# Fitting a minibinder to a PaaX family regulator

The site on this target, a PaaX family transcriptional regulator C-terminal domain-containing protein from Actinomycetes, poses a mixed chemical problem. Its helices present aromatic and aliphatic side chains alongside charged ones, so a binder must cover greasy surface without stranding polar groups away from water or a partner.

Target sequence: MQAGQARRVDPAGSAGEERDLIAQAWDLAAIRPLFTDFVERFAGLDPATDEDAFVARLRMVHAWRLVFDRDPRLPVEFLPPDWPGTAATDLFIDNWLTWYEAADRWWRGLCAG

Starting minibinder, 63 residues: MSKKIKISDSAIDELIEIAKDLYKEGKISEYQFNVFIESLKKVKESGNKRALAKIIKSIARYL

Predicted starting complex, target first:
Amino acid sequence: MQAGQARRVDPAGSAGEERDLIAQAWDLAAIRPLFTDFVERFAGLDPATDEDAFVARLRMVHAWRLVFDRDPRLPVEFLPPDWPGTAATDLFIDNWLTWYEAADRWWRGLCAG
Amino acid sequence: MSKKIKISDSAIDELIEIAKDLYKEGKISEYQFNVFIESLKKVKESGNKRALAKIIKSIARYL
Repeated sequence: MQAGQARRVDPAGSAGEERDLIAQAWDLAAIRPLFTDFVERFAGLDPATDEDAFVARLRMVHAWRLVFDRDPRLPVEFLPPDWPGTAATDLFIDNWLTWYEAADRWWRGLCAG
Repeated sequence: MSKKIKISDSAIDELIEIAKDLYKEGKISEYQFNVFIESLKKVKESGNKRALAKIIKSIARYL
């Protein structure tokens, strides 16, 4: 899908019109809940065991791939206010790093067996 | 002794769902999908850790 037009945005007069055109091309109303659902699904998880951490990371990577395929990757000035992409990306990175050692421990134990 | 039970059904069930999604999305062929599903079902019953690790590596190539 084309990422909209390569024309300059006039912040005083035409930014809303370009956001409308982009929303039609990318169906942003349908994409937004993919990001907010991701945040709701993965925020606040605290895996209890090494296996739980591995499974949580696997579920999160799989879910993120589906969201990533739909991400318009547009400059912020072309997106609605409070577009949730940054929050979802930050959460992915934070969880991945937080769960890393436990998940790796389980994985190495699995491979050694 | 530790060849089963230490691999929870949760991990295997999640991998099965991922393989189904990959197939529905066209990322893997019907042959690859059938191999993944049958292999995961066998590991679910056997608890073979080495076999599970091999399957996880294979599936991860498409994530």

All structures and effects of sequence changes described here are computed, not measured. Each variant makes its substitutions in the current lead, the best binder so far, beginning with the starting design. Residues belong to the binder unless identified as the target's.

## 1. Position 56

It seems from the prediction that the isoleucine 56 to valine variant binds less strongly than the current lead. Ile56, in helix 3, rests against target Phe54 and Trp107, whereas the valine variant has no reliable bound pose. Valine is one carbon smaller, which suggests that this aromatic patch needs the extra bulk.

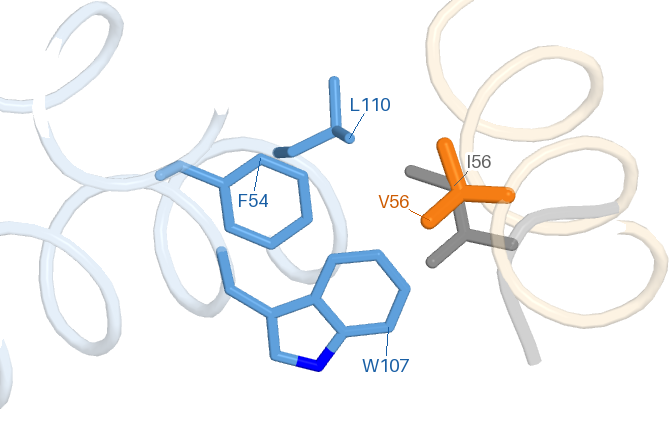
Isoleucine 56 to valine, with the old side chain gray, the new one orange, and target Phe54, Trp107 and Leu110 blue. Throughout, dashed lines are the polar contacts of just the one model drawn; the text follows the consensus of the predictions, so the two can differ.

## 2. Position 15

The leucine 15 to arginine variant is predicted to bind worse. Leu15, in helix 1, meets target Leu58, and with arginine the binder cannot be placed confidently. A charge is probably costly in this hydrophobic contact.

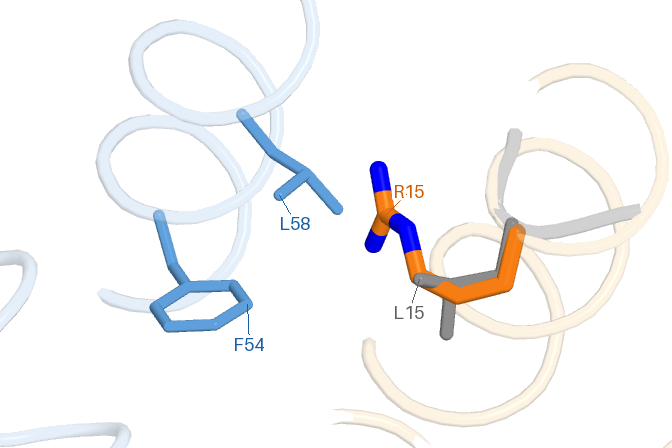
Leucine 15 to arginine, overlaid on the earlier pose, with target Phe54 and Leu58.

## 3. Positions 7, 14 and 56

Changing isoleucine 7 to leucine, glutamate 14 to aspartate and isoleucine 56 to alanine weakens predicted binding. In the lead, loop residue Ile7 touches target Leu110, and Glu14 in helix 1 forms a salt bridge with target Arg59. The variant's pose is uncertain. Alanine trims position 56 even further than valine, a plausible cause that this combination cannot isolate.

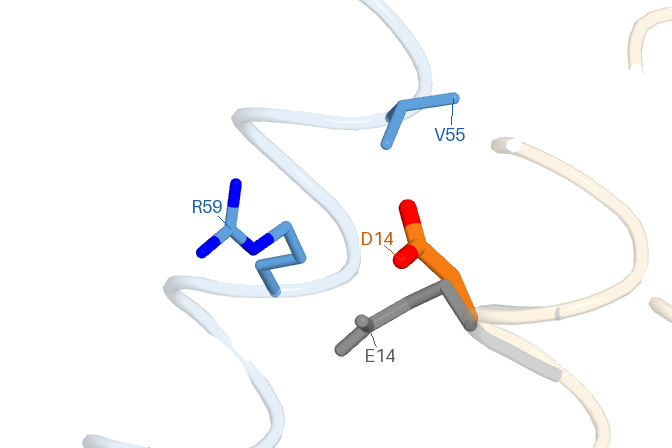
Glutamate 14 to aspartate, overlaid on the earlier pose, with target Val55 and Arg59.

## 4. Positions 53 and 56

In the model, alanine 53 to glycine with isoleucine 56 to methionine renders the binder less sticky. Ala53, in helix 3, lies against target Trp107 and Leu110, but no dependable complex emerges for the variant. Glycine removes a contacting methyl group and may loosen the helix, while flexible methionine may fit less snugly than isoleucine.

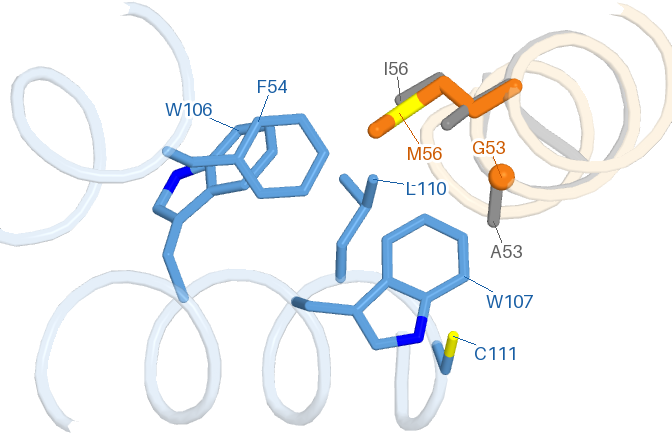
Isoleucine 56 to methionine and alanine 53 to glycine, overlaid on the earlier pose, with target Phe54, Trp107 and Leu110.

## 5. Position 22

The computed result for leucine 22 to alanine is weaker binding. Leu22, in helix 1, only grazes target Arg65, and the variant's placement is unclear, so contacts do not explain the loss. Leucine may instead support the binder's own fold.

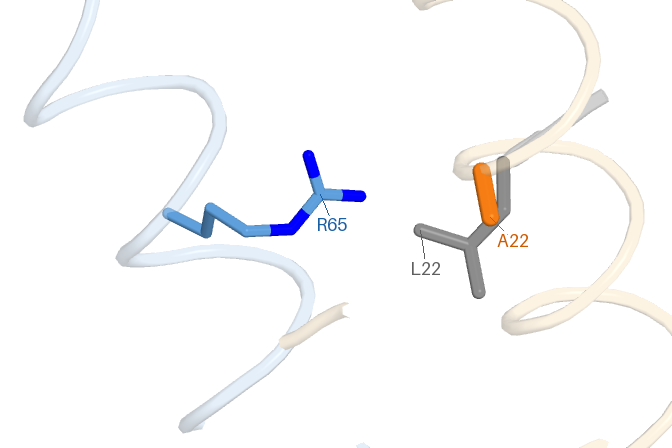
Leucine 22 to alanine, overlaid on the earlier pose, with target Arg65.

## 6. Positions 6, 8 and 52

With lysine 6 to glutamate, serine 8 to glycine and leucine 52 to methionine, the binder is expected to bind far more avidly. Where Lys6 only brushes target Glu51 and Trp106, Glu6 makes a backbone hydrogen bond to that tryptophan. Gly8 loses serine's side-chain hydrogen bond to target Glu51 but keeps the backbone one, and Ala11 gains contact with the same glutamate. In helix 3, Met52 meets target Leu110 as leucine does.

Glycine may let the loop settle more comfortably, though no single substitution can take the credit. All three pass into the new lead.

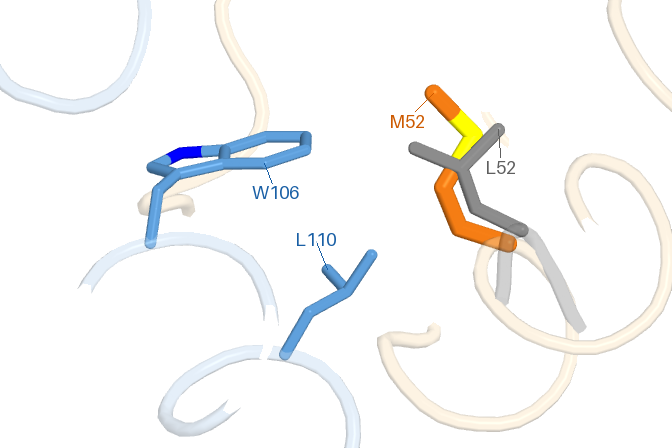
Leucine 52 to methionine, with target Trp106 and Leu110.

## 7. Positions 8, 56 and 62

The variant with glycine 8 to lysine, isoleucine 56 to threonine and tyrosine 62 to tryptophan seems, as modelled, to bind far less strongly. It has no trustworthy pose. In the lead, Gly8 bonds to target Glu51, Ile56 nestles among target Phe54, Trp106 and Trp107, and Tyr62 skims target Arg65. Threonine's hydroxyl probably suits those rings poorly, and lysine may restrict the loop.

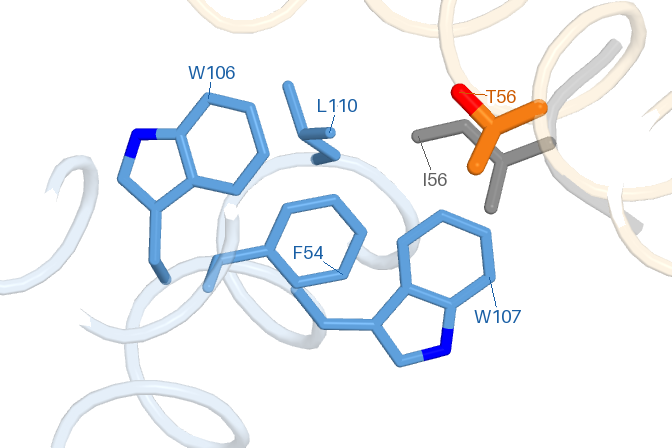
Isoleucine 56 to threonine, with target Phe54, Trp106 and Trp107.

## 8. Positions 25, 56 and 63

The variant with glutamate 25 to glutamine, isoleucine 56 to phenylalanine and leucine 63 to phenylalanine is predicted to bind much worse. Its pose is unresolved. Glutamine cannot keep the salt bridge from Glu25, in helix 1, to target Arg65. The new rings may also crowd the target's aromatic patch and its His62, where terminal Leu63 normally rests.

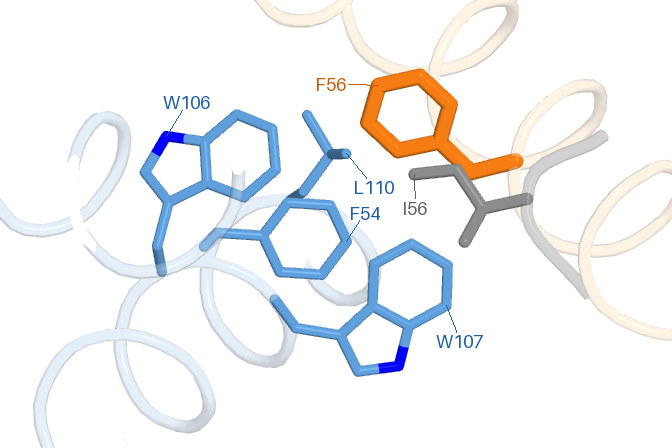
Isoleucine 56 to phenylalanine, with target Phe54, Trp106 and Trp107.

## 9. Positions 22 and 53

Changing leucine 22 to serine and alanine 53 to glycine greatly weakens computed binding. No convincing complex forms. Leu22 hardly reaches target Arg65, while Ala53 touches target Trp107 and Leu110. Both replacements remove nonpolar surface and favor helices less, so folding and packing may suffer together.

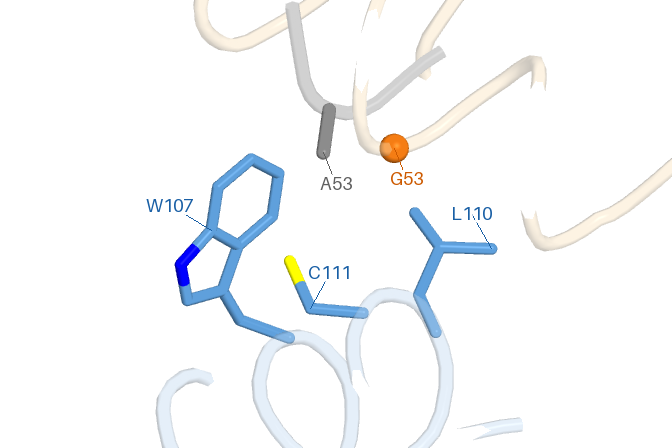
Alanine 53 to glycine, with target Trp107, Leu110 and Cys111.

## 10. Positions 8, 14 and 63

As modelled, glycine 8 to histidine, glutamate 14 to tryptophan and leucine 63 to glutamine render the binder far less sticky. In the lead, Gly8 bonds to target Glu51, Glu14 touches target Val55 and pairs with target Arg59, and Leu63 meets target His62. With these separate regions altered and no reliable new pose, the cause stays open.

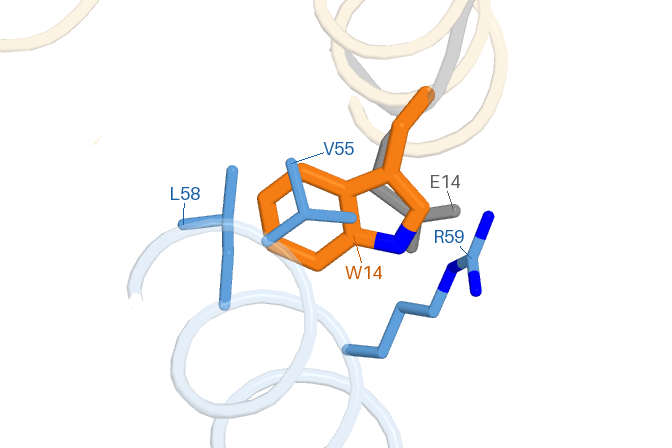
Glutamate 14 to tryptophan, overlaid on the earlier pose, with target Val55, Leu58 and Arg59.

## 11. Positions 6 and 63

The computed result for glutamate 6 to isoleucine with leucine 63 to threonine is much weaker binding. The binder shifts, losing the backbone hydrogen bonds from positions 6 and 8 to target Trp106 and Glu51, along with Ile7's contact with target Leu110. Position 63 trades packing against target His62 for a backbone bond to target Arg65, and Met52 reaches target Trp106. These gains apparently cannot offset a disengaged loop.

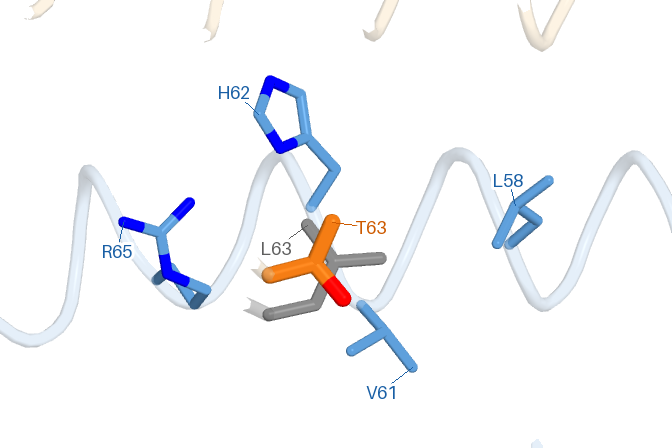
Leucine 63 to threonine, with target Leu58, Val61, His62 and Arg65.

## 12. Positions 5 and 52

With isoleucine 5 to asparagine and methionine 52 to leucine, the binder is expected to bind more avidly. Loop position 5 has no lasting target contact in either form, and position 52 stays against target Leu110. Elsewhere, Asp9 and Ser10 gain backbone hydrogen bonds to target Glu51, and Glu14 reaches target Leu58, while Ile7 and Ala11 lose their packing against target Leu110 and Glu51, respectively.

The first turn of a helix has free backbone NH groups that suit a carboxylate, which may explain the gain. Both substitutions are carried forward.

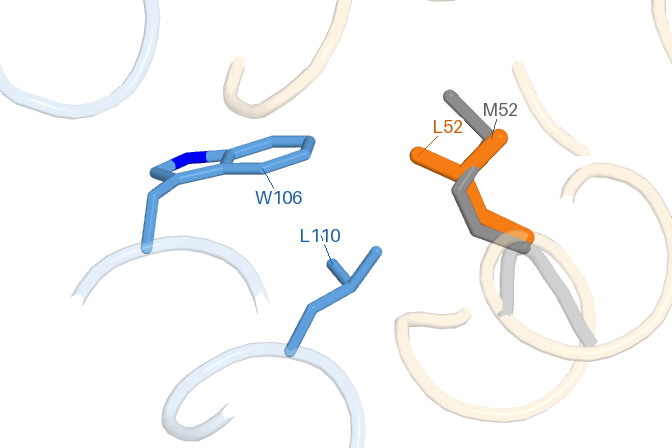
Methionine 52 to leucine, with target Trp106 and Leu110.

## 13. Positions 7 and 8

It seems from the prediction that the variant with isoleucine 7 to tyrosine and glycine 8 to arginine binds far less strongly. Ile7 grazes target Glu51, whereas Tyr7 finds no stable partner. Arg8 merely brushes target Glu51 and Asp52, and the backbone bonds from positions 8 to 10 disappear, as does Arg50's contact with target Gly113. A complementary charge appears to be a poor replacement for that backbone geometry.

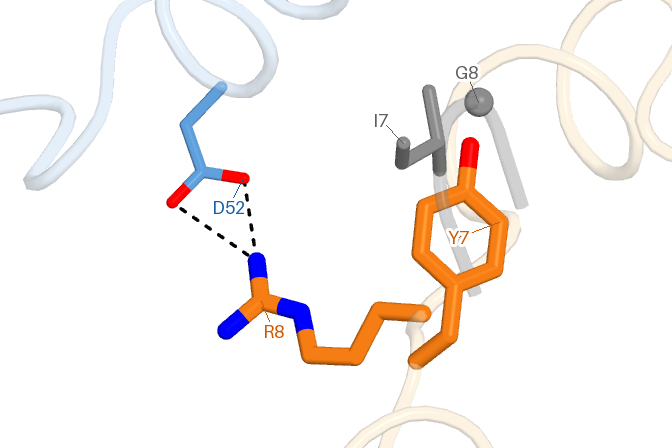
Isoleucine 7 to tyrosine and glycine 8 to arginine, with the old binder overlaid on the new pose beside target Asp52.

## 14. Positions 15, 27 and 52

The variant with leucine 15 to methionine, lysine 27 to arginine and leucine 52 to tyrosine is predicted to bind much worse. Its placement is uncertain. Leu15 and Leu52 normally meet target Leu58 and Leu110, respectively, and their replacements may fit less well. Arginine at loop position 27 also retains a positive charge where the lead approaches target Arg65.

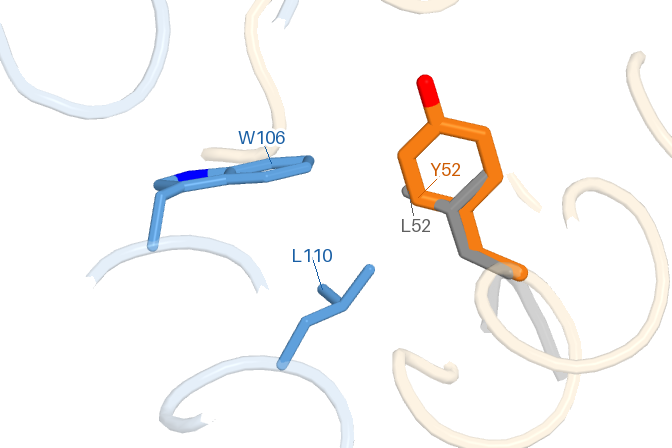
Leucine 52 to tyrosine, overlaid on the earlier pose, with target Trp106 and Leu110.

## 15. Positions 8, 9 and 62

Changing glycine 8 to lysine, aspartate 9 to leucine and tyrosine 62 to isoleucine sharply weakens predicted binding. Positions 8 and 9 lose their backbone bonds to target Glu51, and Glu14 leaves target Leu58. Position 62 still only skims target Arg65. Again, a large residue at position 8 may disturb the turn into helix 1, although it is not changed alone.

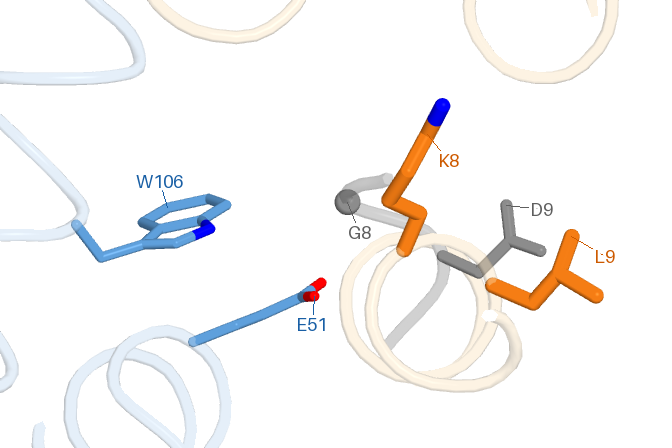
Glycine 8 to lysine and aspartate 9 to leucine, with target Glu51 and Trp106.

## 16. Position 14

In the model, glutamate 14 to alanine renders the binder stickier. Glu14 lies against target Val55, Leu58 and Arg59 and forms a salt bridge with the arginine. Ala14 keeps only the packing against that arginine, so contacts alone do not explain the gain. Alanine favors helices and may avoid the cost of partly burying a carboxylate, while nearby Glu17 offers target Arg59 a salt bridge in this design. The variant becomes the current lead.

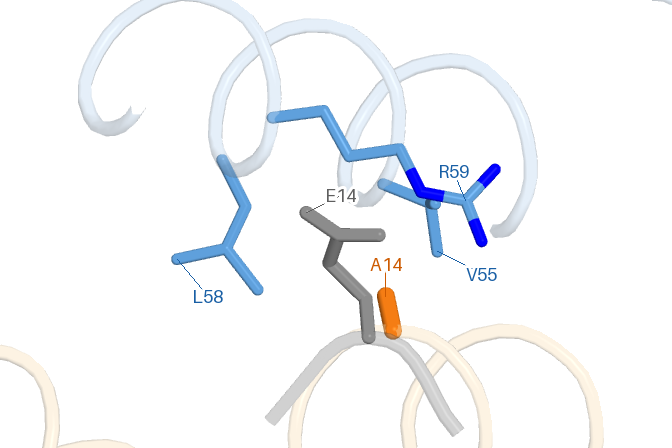
Glutamate 14 to alanine, with target Val55, Leu58 and Arg59.

## 17. Positions 10 and 13

The computed result for serine 10 to lysine with aspartate 13 to asparagine is essentially unaltered binding. In helix 1, Lys10 preserves serine's contacts with target Glu51 and adds a salt bridge to target Asp52, while position 13 still has no persistent contact. Water may compete with the new ion pair, leaving little net benefit. The lead is unchanged.

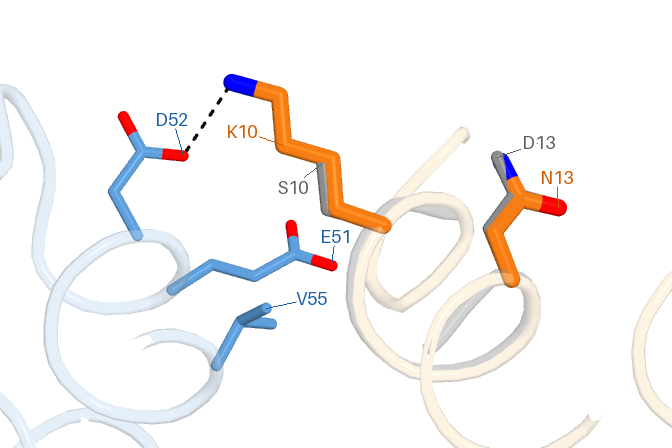
Serine 10 to lysine and aspartate 13 to asparagine, with target Glu51, Asp52 and Val55.

## 18. Positions 9, 10 and 11

With aspartate 9 to asparagine, serine 10 to aspartate and alanine 11 to methionine, the binder is expected to bind about as avidly as the current lead. All three positions lose their backbone bonds to target Glu51, and Lys49 leaves target Gly113. In exchange, Asp10 pairs with target Arg59, Met11 spreads over target Glu51, Phe54, Val55 and Trp106, and Leu52 reaches that tryptophan too. The new contacts may balance the lost ones, and the lead stays.

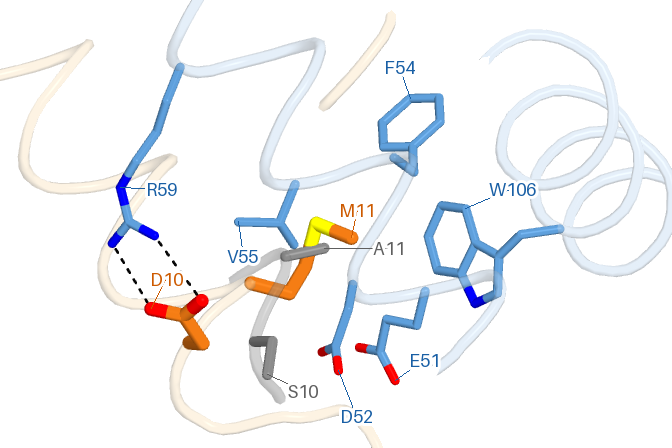
Alanine 11 to methionine and serine 10 to aspartate, with target Glu51, Phe54, Val55, Arg59 and Trp106.

## 19. Positions 11, 53 and 56

The variant with alanine 11 to leucine, alanine 53 to isoleucine and isoleucine 56 to leucine seems, as modelled, to bind about as strongly as the current lead. Leu11 keeps contact with target Trp106 and adds target Phe54 and Val55, but positions 9 to 11 lose their bonds to target Glu51. Ile53 stays on target Leu110 while exchanging target Trp107 for Cys111. Leu56 meets the same aromatic residues as isoleucine, plausibly because their sizes match. None of these substitutions is kept.

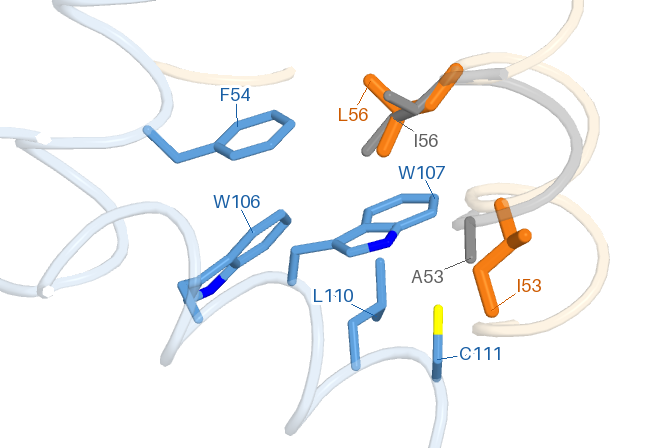
Isoleucine 56 to leucine and alanine 53 to isoleucine, with target Phe54, Trp106, Trp107, Leu110 and Cys111.

## The final design

The best design is variant 16, predicted to bind far more strongly than the start. It carries isoleucine 5 to asparagine, lysine 6 to glutamate, serine 8 to glycine and glutamate 14 to alanine, with position 52 back at leucine.

Final sequence: MSKKNEIGDSAIDALIEIAKDLYKEGKISEYQFNVFIESLKKVKESGNKRALAKIIKSIARYL

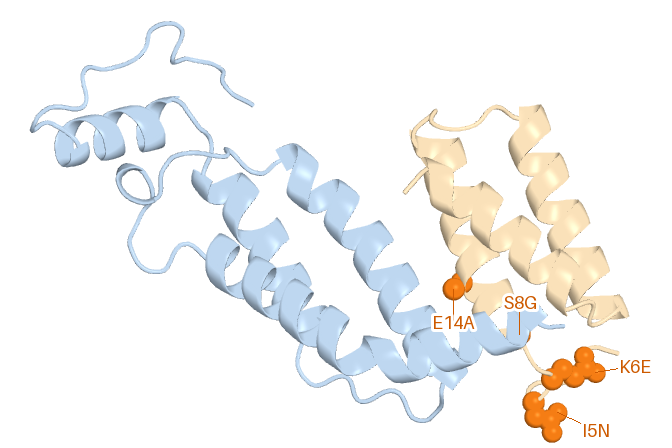
The final complex, with the target pale blue, the binder pale orange, and side chains that differ from the start as orange spheres.

## What this target wants from a binder

The predictions favor an aliphatic center: Ile56 against target Phe54, Trp106 and Trp107, Leu52 and Ala53 against target Leu110, and Leu15 and Ile18 against target Leu58. Leucine at 56 and isoleucine at 53 are tolerated in one combination.

At the edges, they favor glycine at 8, with the backbone of residues 8 to 11 bonding to target Glu51, although a larger hydrophobic residue at 11 may compensate for some of those bonds. Alanine is preferred to glutamate at 14. Acidic Glu17, Asp21 and Glu25 meet target Arg59, His62 and Arg65, respectively, but their individual contributions are untested, and variants with new salt bridges from position 10 show no predicted gain.

The clearest things to avoid, each isolated by a single substitution, are valine at 56, arginine at 15 and alanine at 22. Combined variants also argue, less directly, against large residues at 8, glycine at 53, and polar or aromatic side chains at 56.